The target was a DUF7273 domain-containing protein from Caudoviricetes.

Target sequence: MSYLTPTEHDQRWDLSSELWTVSEELAIDGKPCNAEACAQLAIAVKNGEANILLAQGLLGHYENMIGA

Starting nanobody, numbered sequentially: DVQLVESGGGLVNPGGSLRLSCAASGRTSSIIITGWFRQAPGKEREFVVAILRSGKTEDAVSLEGRFTISRDNAKNTVYLQINSLRPEDTAVYYCASTGPPDFSSWDLEEYMAYWGQGTLVTVSS

Backbone model:
Amino acid sequence: MSYLTPTEHDQRWDLSSELWTVSEELAIDGKPCNAEACAQLAIAVKNGEANILLAQGLLGHYENMIGA
Amino acid sequence: DVQLVESGGGLVNPGGSLRLSCAASGRTSSIIITGWFRQAPGKEREFVVAILRSGKTEDAVSLEGRFTISRDNAKNTVYLQINSLRPEDTAVYYCASTGPPDFSSWDLEEYMAYWGQGTLVTVSS
Repeated sequence: MSYLTPTEHDQRWDLSSELWTVSEELAIDGKPCNAEACAQLAIAVKNGEANILLAQGLLGHYENMIGA
Repeated sequence: DVQLVESGGGLVNPGGSLRLSCAASGRTSSIIITGWFRQAPGKEREFVVAILRSGKTEDAVSLEGRFTISRDNAKNTVYLQINSLRPEDTAVYYCASTGPPDFSSWDLEEYMAYWGQGTLVTVSS
């Protein structure tokens, strides 16, 4: 990871926040392993380590698991 | 498991267009991302374009919008439309898809679990 542009920084912070919210919802929904995985992804996104497109796809996957 | 089969490659003139197909079979309901990659002779494989389960798409910025991905869910087939072909687009084109979610890698290409055999696109120089 290297220096992030301001636009990329904002995109990553927004995506990380969404992933963290979904992680909390997964935990409430009785899916603690998936909640932990989603939280780890949120951290990796914020740190510039995870590919944004991959994280967006996984966000959708985790969102679909809530209530399932 | 998922099997991916590319088709549609061939020889085309500069400025032409070509549509590649990627037919998926097997446990396709697990696919979160389907993408196209390419490898030119002597170069590393590179990302071209991908489509998410949601329908959202993203392409490599360096390709200037000449590559468009689409999906036909009824046929479990993803398409790559290549326009304004240039000699530097000559490469083997691979379709790839995600498998069951895991966290072994944060890199998109490394995350792809299933790969097709590749289809050769040659743009005459």

Every structure and binding outcome here was computed, and none was tested by experiment.

We began in the nanobody's CDR3 with Trp106→Tyr. The tryptophan lay against the target's Leu41, Ala44, Glu49 and Ala50, and its backbone formed a hydrogen bond with that of target Asn51. Predicted binding was enhanced, and this became the working design. Tyrosine kept the hydrogen bond and all that packing except with Glu49, while the binder's Pro101 and Tyr111 let go of target Leu58. Lost contacts hardly explained a gain, though the smaller ring may have fitted more comfortably.

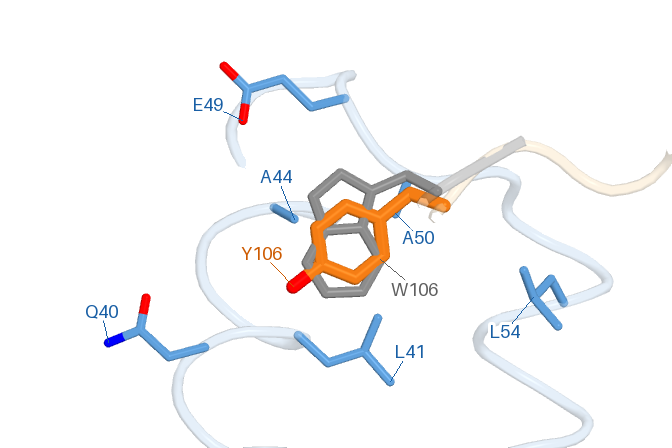
Trp106→Tyr, with the old side chain gray, the new one orange, and target residues including Leu41, Ala44, Glu49 and Ala50 blue. In every panel, a dashed line is a polar contact in that particular model; some don't hold up in repeat predictions, and the text doesn't count them.

Next door, Asp107→Ser changed a residue that only grazed target Leu54. Introduced into the working design, it was a major setback for predicted binding. No reliable docked structure emerged. So faint a contact could not account for that, but the aspartate may have helped hold CDR3 in shape.

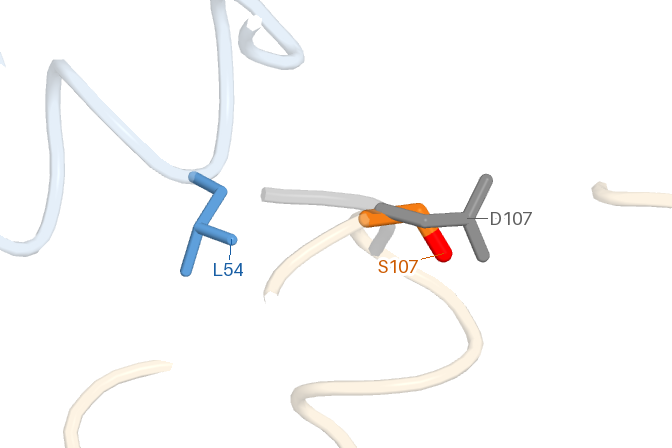
Asp107→Ser, overlaid on the earlier pose, with target Leu54.

Leu108→Gly removed a CDR3 side chain that rested on Asn51, in a target loop. Of the two, the working design was by far the better predicted binder. The variant could not be placed with confidence. Glycine offers no side chain for packing and loosens the backbone, and either effect could have mattered.

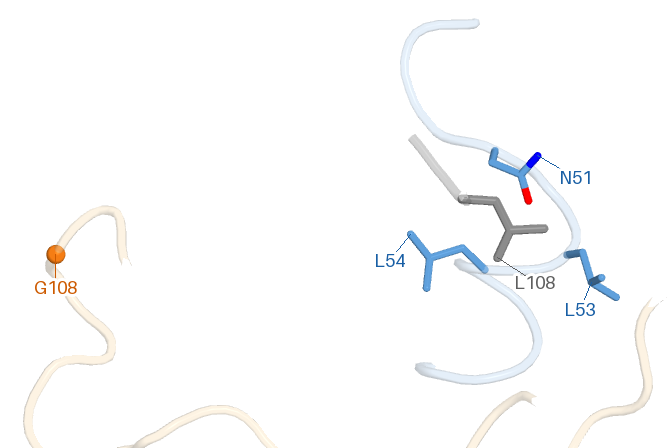
Leu108→Gly, overlaid on the earlier pose, with target Asn51, Leu53 and Leu54.

Leu108→Ile offered target Asn51 an isomer of the same residue. For modelled binding, this was strongly detrimental, and the complex was again uncertain. Isoleucine is as large and as greasy as leucine but branches closer to the backbone, which suggested that shape mattered here.

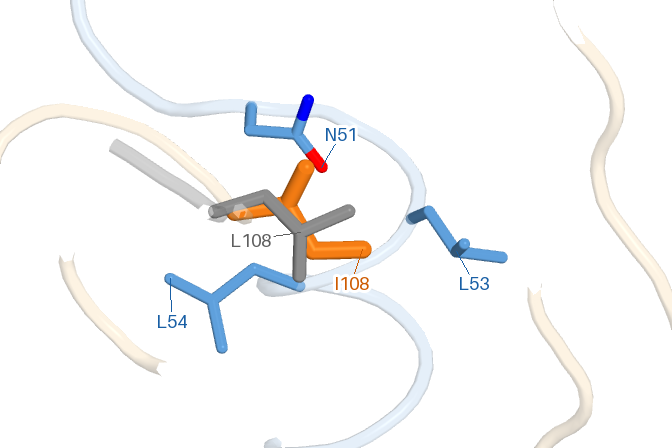
Leu108→Ile, overlaid on the earlier pose, with target Asn51, Leu53 and Leu54.

Tyr106→Asn put a small amide in place of the ring lying on target Leu41, Ala44 and Ala50. This variant was predicted to be a much weaker binder, with no dependable position on the target. Asparagine could in principle still make the backbone hydrogen bond, so the likelier problem was leaving that nonpolar patch uncovered.

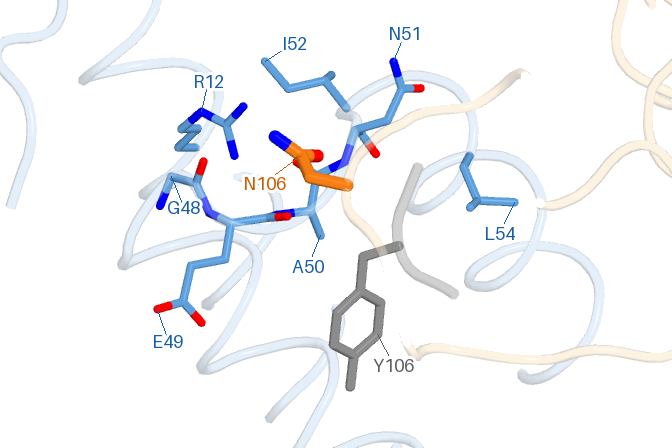
Tyr106→Asn, overlaid on the earlier pose, with target residues including Glu49, Ala50, Asn51 and Leu54.

Over in CDR2 came Lys56→Thr. The lysine had hydrogen-bonded to target Gln56 at the start, and in the working design it simply leaned against it. The change hurt predicted binding, and the docking became doubtful. Threonine may have been too short to reach the glutamine.

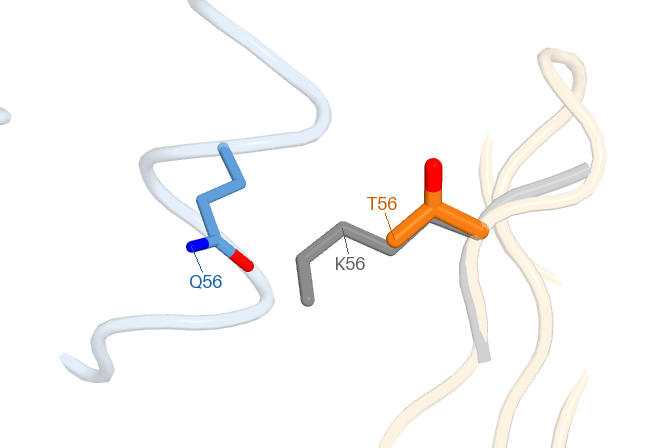
Lys56→Thr, overlaid on the earlier pose, with target Gln56.

With Leu108→Ser, a small polar residue replaced the leucine touching target Asn51. Computed binding was greatly diminished, and no convincing complex formed. A hydroxyl might seem a natural partner for asparagine, but leucine's bulk and shape apparently counted for more.

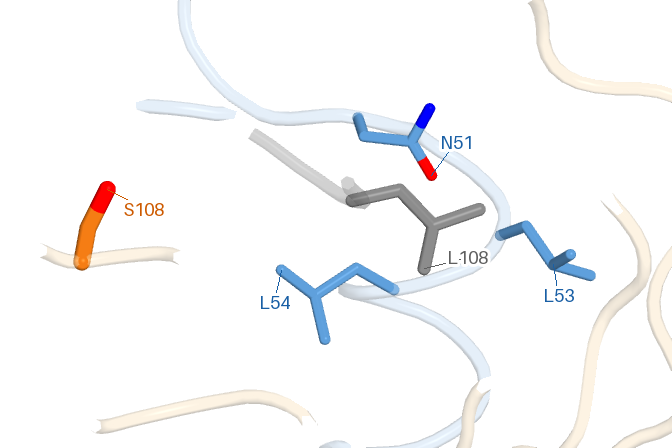
Leu108→Ser, overlaid on the earlier pose, with target Asn51, Leu53 and Leu54.

Tyr111→Phe took just the hydroxyl off a CDR3 ring that sat against target Leu54. In the predictions this was a severe setback, leaving the binder's placement unresolved. The tyrosine showed no hydrogen bond to the target, so its contacts gave no explanation. Perhaps the hydroxyl steadied the nanobody itself.

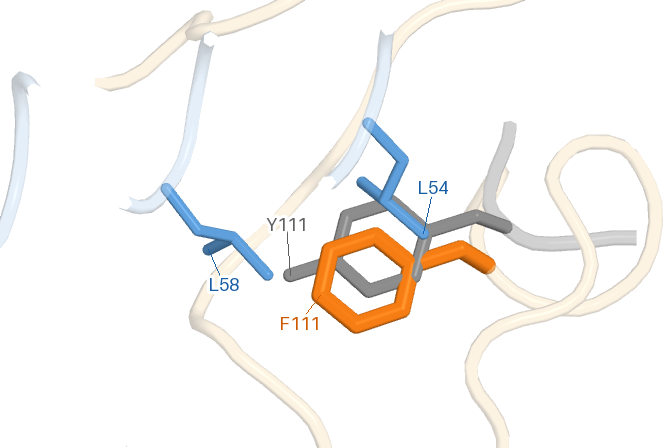
Tyr111→Phe, with target Leu54 and Leu58.

Leu108→Pro exchanged the leucine on target Asn51 for a residue whose side chain closes onto its own backbone. Between this variant and the working design, the predictions heavily favored the working design. The variant had no trustworthy binding mode. Proline may have bent the loop, although, like glycine, isoleucine and serine, it also lacked leucine's reach.

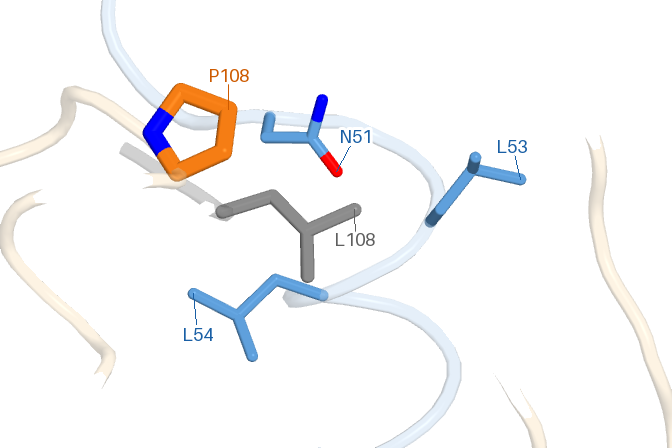
Leu108→Pro, overlaid on the earlier pose, with target Asn51, Leu53 and Leu54.

Earlier in CDR3, Phe103→Leu replaced a ring that touched Ala37 and Tyr62, both in target helices. For predicted binding this was highly beneficial, and it joined Tyr106 in the working design. Leucine kept Ala37, gave up Tyr62 and picked up Leu41. A smaller, more flexible hydrophobic side chain probably nestled better against that helix, beside the patch already covered by the binder's Tyr106.

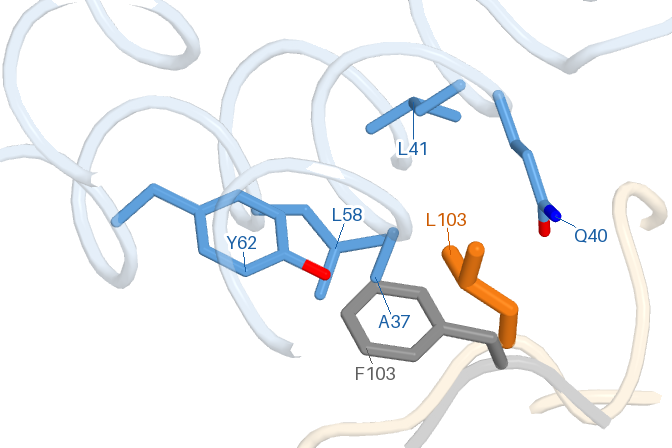
Phe103→Leu, with target Ala37, Gln40, Leu41, Leu58 and Tyr62.

Leu103→Pro then altered the residue newly seated on target Ala37 and Leu41. The variant was expected to bind far more weakly than the working design. Proline made no consistent contact with the target. Elsewhere, the binder's Ile32 shifted from target Leu58 to His61, while its Pro101 and Tyr111 regained Leu58. Those contacts evidently did not compensate, suggesting that position 103 needed a side chain long enough to reach the helix.

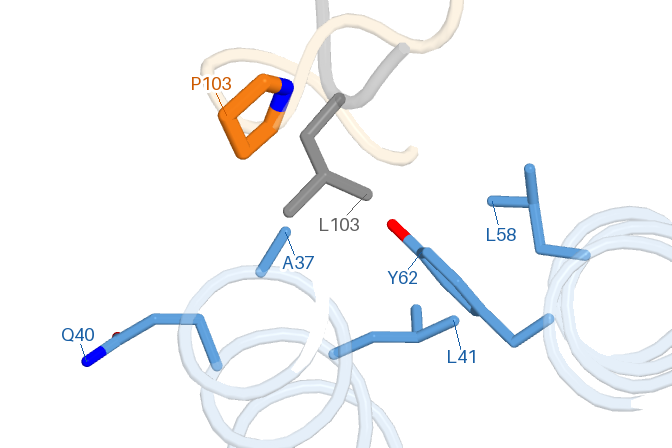
Leu103→Pro, with target Ala37, Gln40, Leu41, Leu58 and Tyr62.

Pro101→Gly removed the CDR3 ring that lay against target His61. The change badly hurt modelled binding. Glycine held no lasting contact, and the nanobody docked in a different way. Proline had probably supplied both a packing surface and stiffness to the loop.

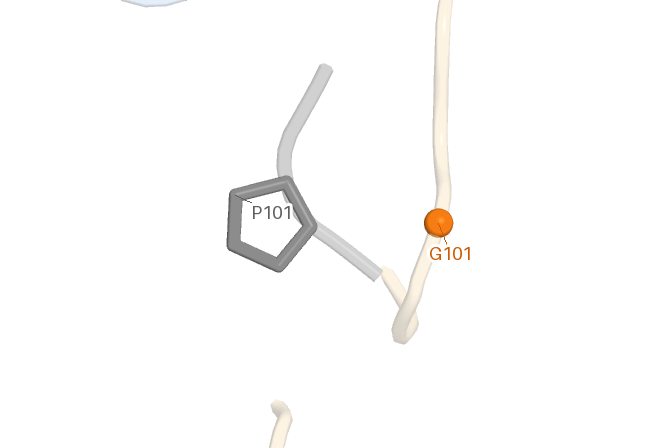
Pro101→Gly, with the earlier binder overlaid on the new pose.

Asp102→Val made a hydrophobic residue of a CDR3 aspartate that only brushed target Leu58. Predicted binding fell sharply, and the arrangement of the complex was unclear. Valine might have looked the better neighbor for a leucine, and the contacts did not explain the result. Aspartate often stabilizes turns, and may have done so here.

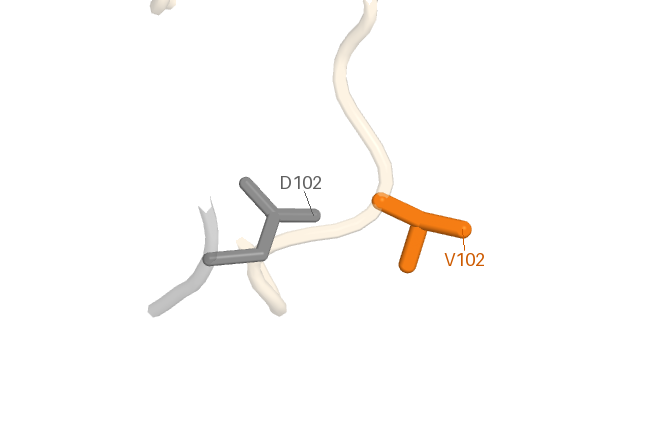
Asp102→Val, overlaid on the earlier pose.

We returned to position 106 with Tyr106→Ile. In the current working design, the tyrosine covered target Leu41, Ala44, Glu49 and Ala50 and kept its backbone bond to Asn51. The substitution was a large setback for computed binding, with no credible docking. Since tryptophan and tyrosine were accommodated while asparagine and isoleucine were not, the site seemed to call for a broad aromatic face, beyond mere hydrophobicity.

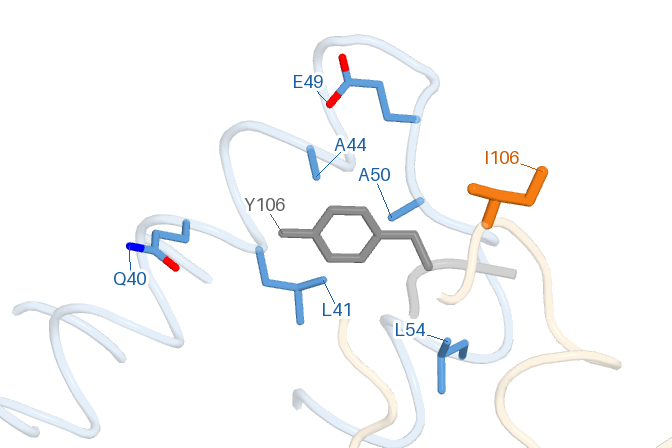
Tyr106→Ile, overlaid on the earlier pose, with target residues including Leu41, Ala44, Glu49 and Ala50.

In CDR2, Glu58→Gln neutralized a side chain that lay on target Leu53. Of the two designs, the variant was the better predicted binder, and it became the working design. Glutamine made the same contact. With the shape nearly unchanged, the gain plausibly came from no longer holding a charge against a hydrophobic residue.

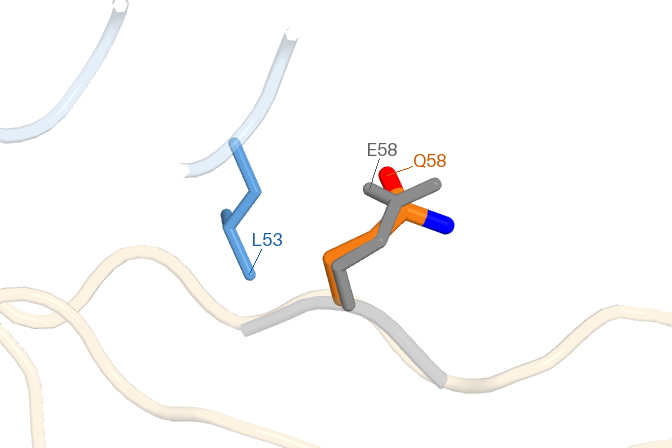
Glu58→Gln, with target Leu53.

Leu52→Val shortened a CDR2 side chain that spanned Leu53, Gln56 and Gly57 on a target helix. For predicted binding, this was very detrimental. Valine still touched Leu53 and Gly57 but lost Gln56. Glycine leaves a hollow on a helix surface, and leucine's extra length probably filled it while also reaching the glutamine.

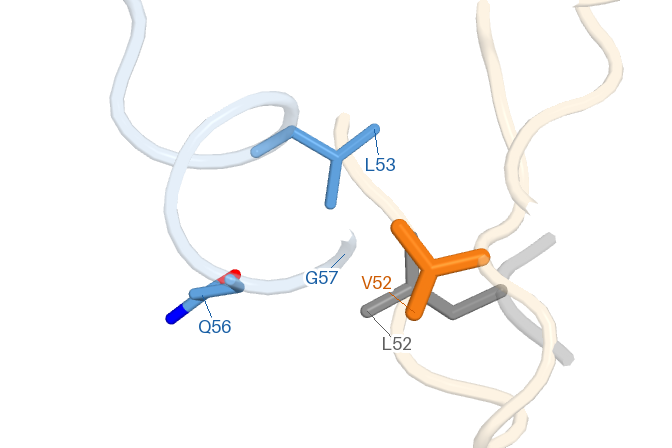
Leu52→Val, with target Leu53, Gln56 and Gly57.

Ser105→Thr added a methyl group to a CDR3 residue that scarcely met target Leu54. This variant was predicted to be a weaker binder than the working design. Threonine's contact was just as marginal, so the interface offered no clear reason. The added branch may have crowded the loop.

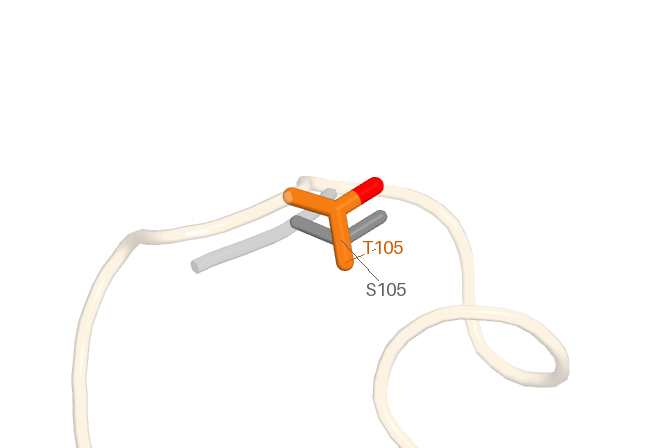
The Ser105→Thr substitution in close-up.

The best design overall therefore carried Trp106→Tyr, Phe103→Leu and Glu58→Gln. It was predicted to bind far better than the starting nanobody, with a confidently modelled interface.

Final sequence: DVQLVESGGGLVNPGGSLRLSCAASGRTSSIIITGWFRQAPGKEREFVVAILRSGKTQDAVSLEGRFTISRDNAKNTVYLQINSLRPEDTAVYYCASTGPPDLSSYDLEEYMAYWGQGTLVTVSS

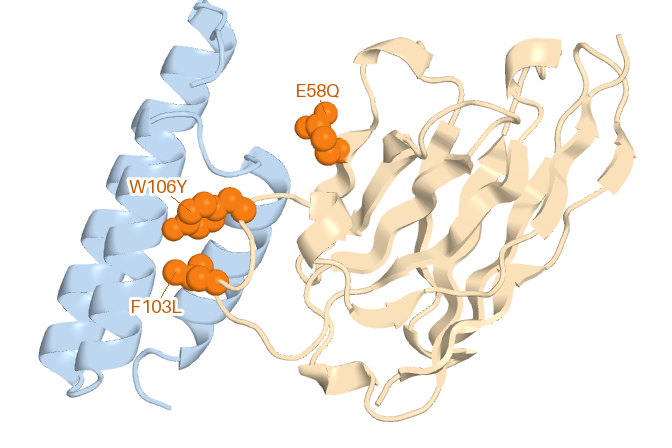
The whole final complex, with the target pale blue, the binder pale orange, and side chains that differ from the start as orange spheres.

So what did this target want? The predictions favored close, largely nonpolar packing on its helices and a neighboring loop. In CDR3, that meant an aromatic at 106, preferably tyrosine, covering target Leu41, Ala44, Glu49 and Ala50 and bonding backbone to backbone with Asn51. It also meant leucine at 103 against Ala37 and Leu41, proline at 101 against His61, leucine at 108 against Asn51, and tyrosine at 111 against Leu54.

In CDR2, they favored a full-length leucine at 52 across target Leu53, Gln56 and Gly57, neutral glutamine at 58 beside Leu53, and lysine over threonine at 56. The binder's Ile32 and Ile33 in CDR1 and Phe47 in the framework completed the modelled interface, but were never varied.

The predictions argued against losing the ring at 106 or the hydroxyl at 111, shortening Leu52, and putting glycine or proline in place of the CDR3 packing residues tested. They also favored keeping the binder's Asp102, Ser105 and Asp107, which hardly touched the target but may have shaped the loop that did.